The surface that this binder covers on stage 0 sporulation protein M, from Bacillaceae, has two kinds of terrain. One is a set of strands crowded with charged side chains, mostly aspartate and glutamate, with lysine and arginine scattered among them. The other is a helix near the N terminus, rich in aromatic and aliphatic residues. The binder is a 73-residue miniprotein with three helices.

Target sequence: MWKEFFSSIGIDSVKVDTILEKQTAAPGETVKGRILLEGGQADEPIEKIQVLLYLQYEEVQEYSDFSWHDKHIEEVNIELNRNIKSGEKETIPFSIKLPENSPKTNDKHKWYIRTKVFVDQAVDPEDEDQIIVQ

Starting binder sequence: EDEFLRYARREFYEFLARRGIERDEEEAKRAALRQFIEKFLRRMFGRGERGRRLARMYFDEFEREMERLVFDQ

Both the structures and the effect of every replacement are inferred from computer predictions, with nothing measured. Each variant is made from the best design so far, which I call the working design, and is judged against it.

The first variant changes binder R to A at position 6, and predicted affinity stays about level. This position on helix 1 has no lasting contact with the target as either arginine or alanine, so the long, charged side chain seems to contribute little to the interface. The starting sequence remains the working design.

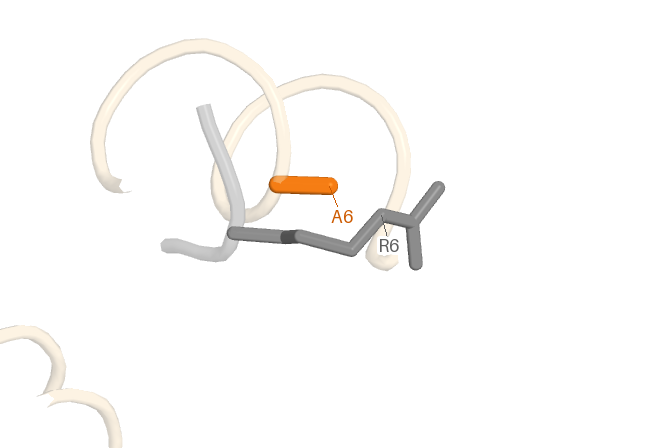
R to A at position 6, with the old side chain gray and the new one orange; target residues are blue in the close-ups, though none is near enough to appear here. Throughout, dashed lines are the polar contacts of just the one model drawn; some don't hold up in repeat predictions, and the text doesn't count them.

With Q to M at position 35, on helix 2, the variant is predicted to bind about as well as the working design. The glutamine makes a hydrogen bond to target D129, whereas methionine, which has no donor in its side chain, rests against target Q23. Either the exchange is roughly even or neither contact is worth much. The glutamine stays.

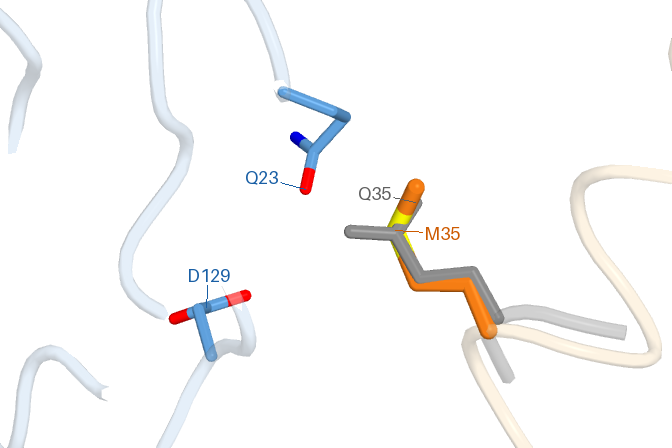
Q to M at position 35, with target Q23 and D129.

Combining E to K at position 3 with R to P at position 43 gives a far poorer predicted binder. Beforehand, binder E3 on helix 1 has no regular partner, while R43 on helix 2 forms a salt bridge with target D127. The variant cannot be placed reliably on the target, so I cannot describe its contacts. Proline is the natural suspect, since it removes a charge and tends to disrupt a helix, but the two replacements are not separated. Neither is kept.

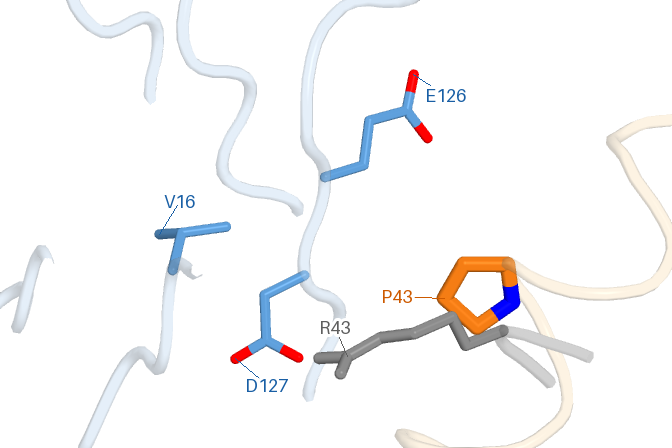
R to P at position 43, with target V16, E126 and D127.

Next comes R to S at position 47, in the loop between helices 2 and 3, and predicted affinity rises. The arginine has mixed company: it forms a salt bridge with target E126 but also lies against target R114, positive charge beside positive charge. Serine only grazes those residues. I infer that relief from the repulsion is worth more than the lost salt bridge. This variant becomes the working design.

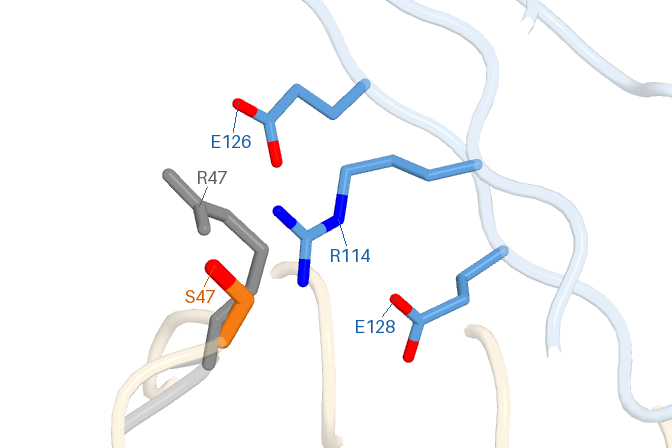
R to S at position 47, with target R114, E126 and E128.

Changing E to P at position 61 leaves predicted binding essentially where it was. This residue on helix 3 sits against target W2 both before and after. A proline ring can offer a nonpolar face to tryptophan, which may help explain why a residue usually awkward in a helix is tolerated here. The working design keeps its glutamate.

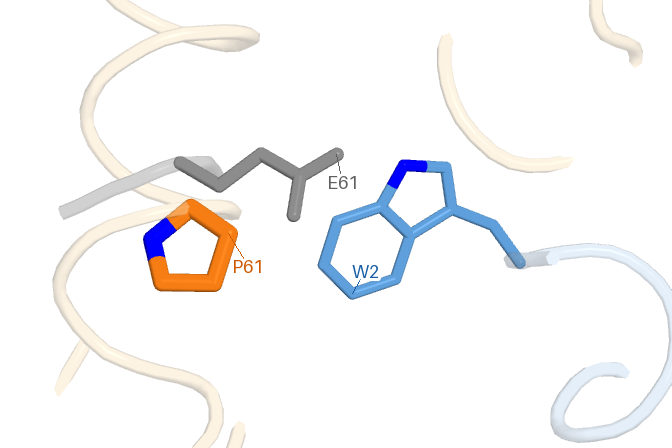
E to P at position 61, beside target W2.

A variant carrying E to D at position 3, F to A at position 15 and E to L at position 61 underperforms in silico. In the working design, binder E3 now leans on target F6, a contact that the shorter aspartate does not maintain. Position 15, on helix 1, just brushes target D17 with either side chain, and leucine at 61 keeps target W2 while adding M1. The cost could lie in the lost contact with F6 or in stripping a large ring from the binder's own structure. All three replacements are dropped.

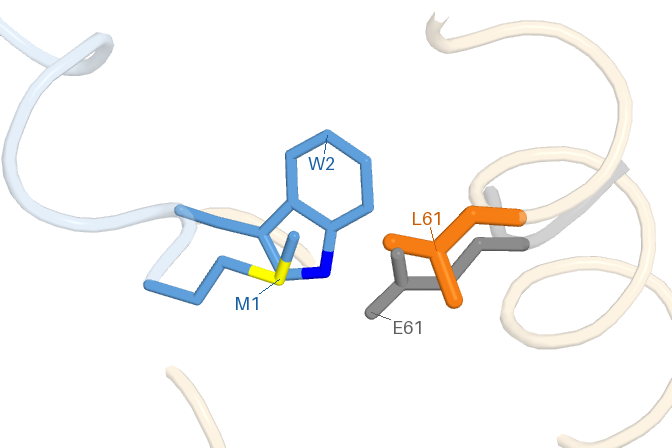
E to L at position 61, with target M1 and W2.

When E to G at position 3 is paired with S to R at position 47, predicted affinity falls. Glycine gives up the contact with target F6 and may loosen the start of helix 1. The restored arginine recovers its salt bridge to target E126, along with its uncomfortable proximity to R114. That agrees with the earlier comparison of arginine and serine, although glycine may share the blame. The working design is unchanged.

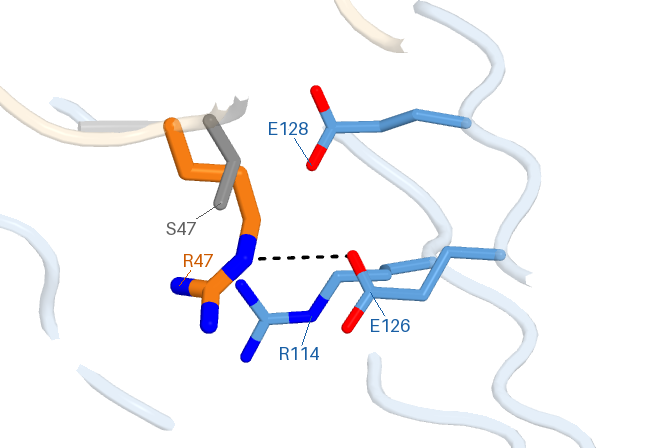
S to R at position 47, with target R114, E126 and E128.

The variant with D to F at position 2 and K to H at position 39 is predicted to bind far worse. In the working design, binder D2 only skims target M1, W2 and K3. Binder K39 reaches from helix 2 into an acidic cluster, forming salt bridges with target D17, D127 and D129 and a hydrogen bond to the backbone of T18. The variant has no trustworthy docked arrangement. Histidine is shorter than lysine and mostly neutral, so I suspect it cannot satisfy that cluster, though position 2 may also contribute. Both replacements are discarded.

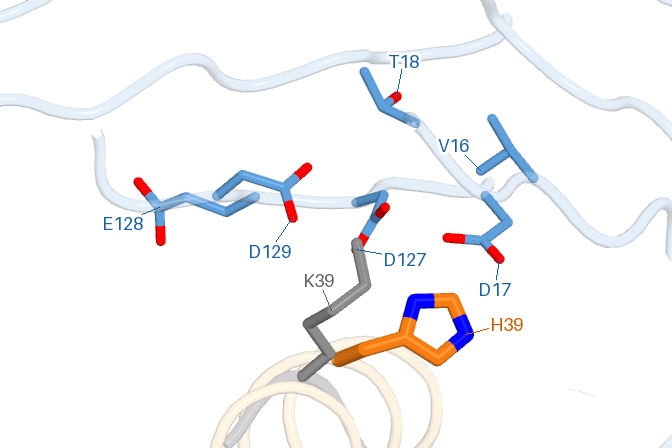
K to H at position 39, with target residues including D17, T18, D127 and D129.

Together, A to E at position 28 and S to F at position 47 yield a better predicted binder. Position 28, on helix 2, has no consistent target contact in either form. Where serine hardly reached the target, phenylalanine lies across R114, E126, D127 and E128, with a backbone hydrogen bond to R114. Binder R43 also regains its salt bridge to target D127. An uncharged ring can cover the aliphatic stems of charged side chains without repelling any of them, which makes F47 the likelier contributor, though E28 is not excluded. Both enter the working design.

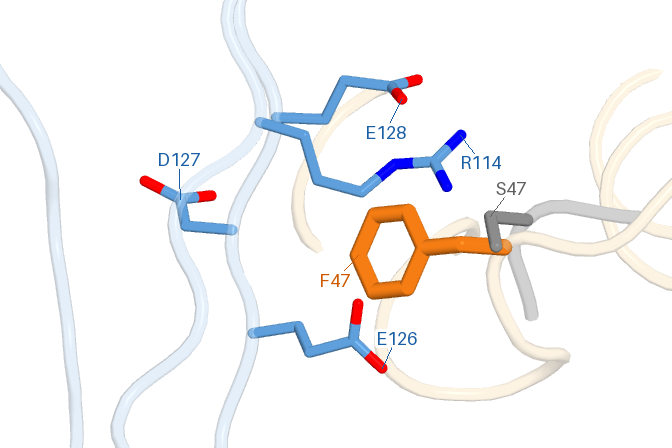
S to F at position 47, with target R114, E126, D127 and E128.

After D to W at position 2 and R to I at position 43, predicted affinity falls sharply. Neither residue at position 2 holds on to the target. Isoleucine still touches target D127 but cannot replace the arginine's salt bridge. Other contacts go too: binder E3 leaves target F6, R18 loses its backbone hydrogen bond to target R34, and K39 loses its bond to the backbone of target T18. Removing the charge at 43 may unsettle the wider interface, although the tryptophan could play a part. Neither is retained.

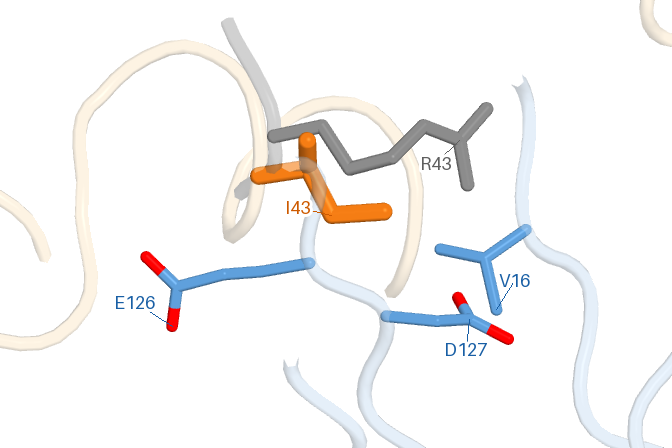
R to I at position 43, with target V16, E126 and D127.

The next variant has D to E at position 2, E to H at position 14 and F to L at position 45, and it underperforms badly in silico. Position 2 remains without a stable partner. On helix 1, histidine forfeits the salt bridge from binder E14 to target K15, while also removing a negative charge near target E38. On helix 2, leucine fails to keep the contact that F45 makes with target F5, and binder Y7 comes away from target F6. Charge pairing and aromatic packing both suffer, so I cannot apportion the damage. The variant is set aside.

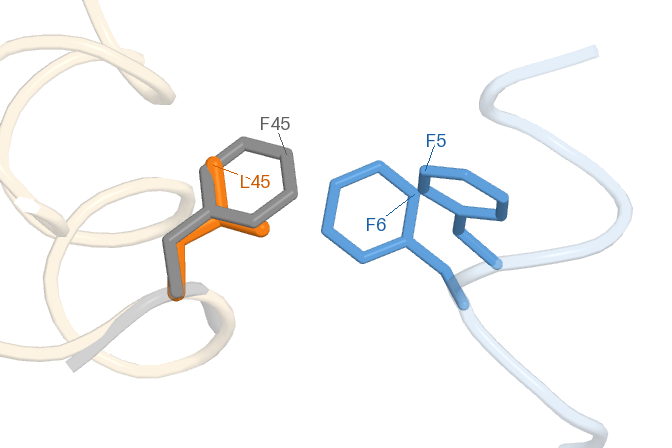
F to L at position 45, with target F5 and F6.

Making R to A at position 18 alongside F to R at position 47 produces a much poorer predicted binder. On helix 1, alanine preserves the backbone hydrogen bond to target R34 but loses the arginine's salt bridge to D17 and its packing against D17 and L36. At 47, the ring's broad contact gives way to the familiar salt bridge with target E126 and the like charge beside R114. Binder R43 also loses its bridge to target D127, and although binder R52 no longer crowds R114, that evidently does not compensate. The working design keeps R18 and F47.

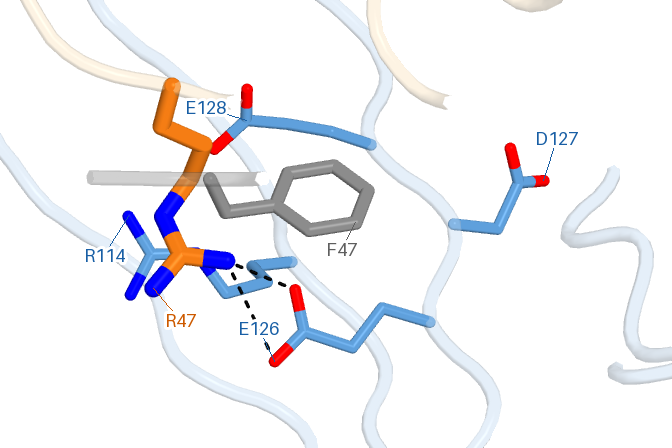
F to R at position 47, with target R114, E126, D127 and E128.

With G to S at position 48, E to P at position 61 and D to E at position 72, the variant outperforms the working design in silico. Positions 48 and 72 lie in loops and have no persistent target contacts before or after. Glutamate at 61 touches target M1 and W2, and proline only W2. These contacts do not explain the gain, and the same proline made little difference alone in an earlier background. All three are carried forward.

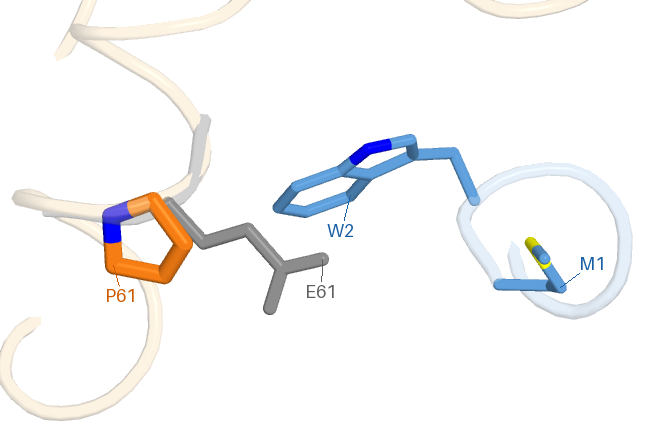
E to P at position 61, with target M1 and W2.

The pairing of E to P at position 1 with F to H at position 15 is predicted to bind better. Position 1 has no settled target contact either way, and histidine, like phenylalanine, makes only glancing contact with target D17. The differences appear elsewhere on helix 1, where binder R19 gains a hydrogen bond to the backbone of target T18, and E14 no longer sits near the like charge of target E38. A small adjustment of that helix could account for the result, but I cannot assign it to one replacement. Both join the working design.

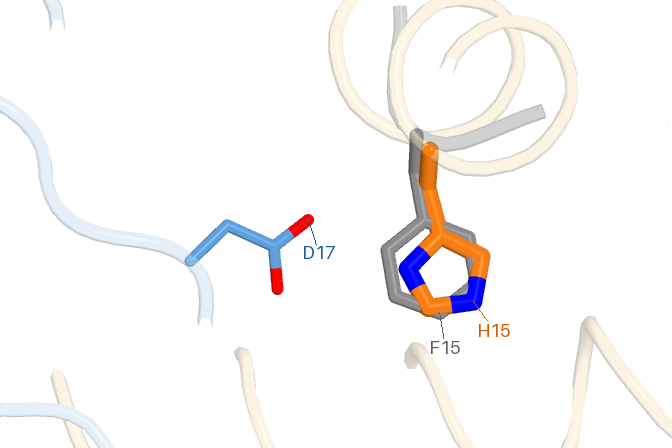
F to H at position 15, beside target D17.

For Q to A at position 35 plus F to Y at position 47, predicted affinity drops steeply. Alanine loses the glutamine's faint contacts with target Q23 and D129. Tyrosine stays against target R114, E126 and E128 but leaves D127. Binder R19 loses its hydrogen bond to target T18, R43 trades packing against target E126 for a bond to its backbone, and E14 again pairs with target K15 while approaching E38. These scattered shifts offer no clear single cause for so large a loss. Neither replacement is adopted.

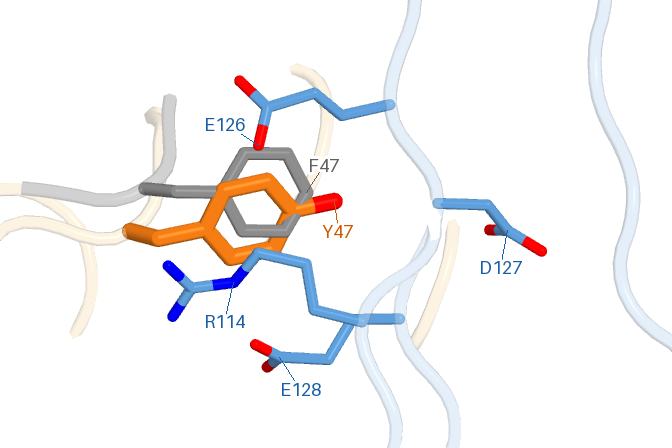
F to Y at position 47, with target R114, E126, D127 and E128.

When F to Y at position 47 comes with F to L at position 62, the variant performs about the same as the working design in silico. Here tyrosine keeps all the phenylalanine's partners, including target D127, and leucine on helix 3 maintains the contact with target W2. Binder E14 again sits by target K15 and E38. Tyrosine can therefore be accommodated, which suggests that the previous loss involves alanine at 35 or that particular combination. The working design stands.

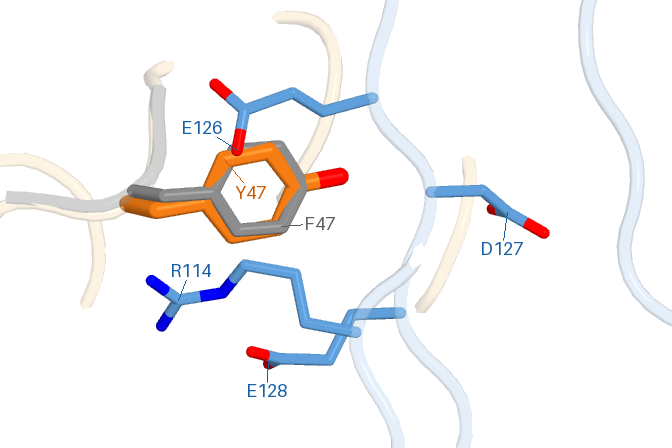
F to Y at position 47, shown among target R114, E126, D127 and E128.

A variant with K to E at position 39 and F to M at position 45 is predicted to bind much worse. It has no dependable placement on the target, so I can reason only from the old contacts. Glutamate would bring a negative charge to where lysine pairs with target D17, D127 and D129, and methionine would remove the ring that meets target F5. The charge reversal looks the more serious, but neither replacement is tested alone, and neither is kept.

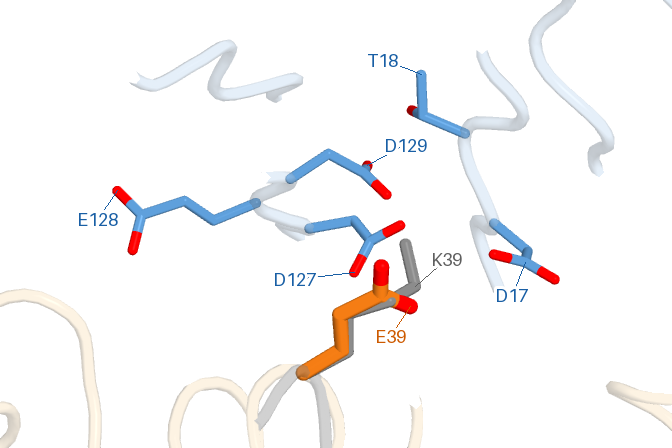
K to E at position 39, with the variant laid onto the working design's pose beside target D17, T18, D127, E128 and D129.

The best design overall is the one that emerged from the replacements at positions 1 and 15, and it is predicted to bind far better than the starting binder. Relative to the start, it carries E to P at position 1, F to H at position 15, A to E at position 28, R to F at position 47, G to S at position 48, E to P at position 61 and D to E at position 72. Its interface is modelled with confidence.

Final binder sequence: PDEFLRYARREFYEHLARRGIERDEEEEKRAALRQFIEKFLRRMFGFSERGRRLARMYFDPFEREMERLVFEQ

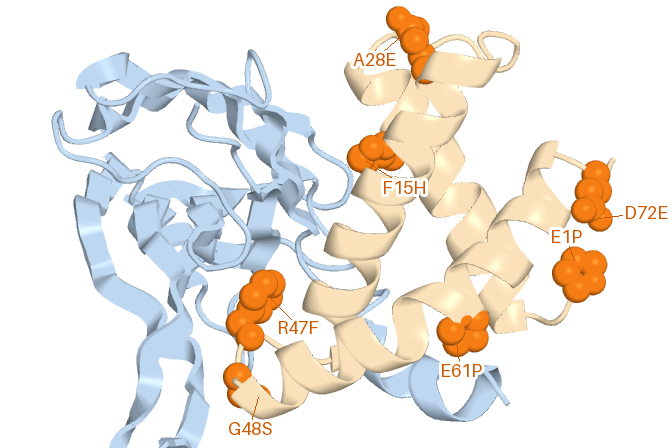
The whole final complex, with the target pale blue, the binder pale orange and the side chains that differ from the start as orange spheres.

On the target's acidic strands, the predictions favor long, positively charged side chains. Binder K39 sits among target D17, D127 and D129, while binder R18 and R19 pair with D17, R43 with D127, R42 with E128 and R52 with D70. Binder E11 supplies the opposite charge for target K15. Every variant that replaces R18, K39 or R43 is a far poorer predicted binder, although each also carries another replacement.

Position 47 is the exception, because target R114 lies among the acids there. The predictions favor an uncharged residue: serine does better than arginine, phenylalanine features in the best design, and tyrosine is tolerated in one of its two settings.

Against the target's helix, the modelled interface relies mainly on aromatic and other nonpolar side chains, with binder F4, Y7, M44, F45 and Y58 covering target W2, F5, F6 and I9. Of these only F45 is varied, never alone and both times with a large predicted loss. Binder positions 61 and 62, beside W2, appear more permissive. The predictions thus favor keeping both the charge pairs and this nonpolar cover, and they argue against neutral or acidic residues at 39, nonpolar replacements at 18 and 43, loss of the ring at 45, and a positive charge at 47.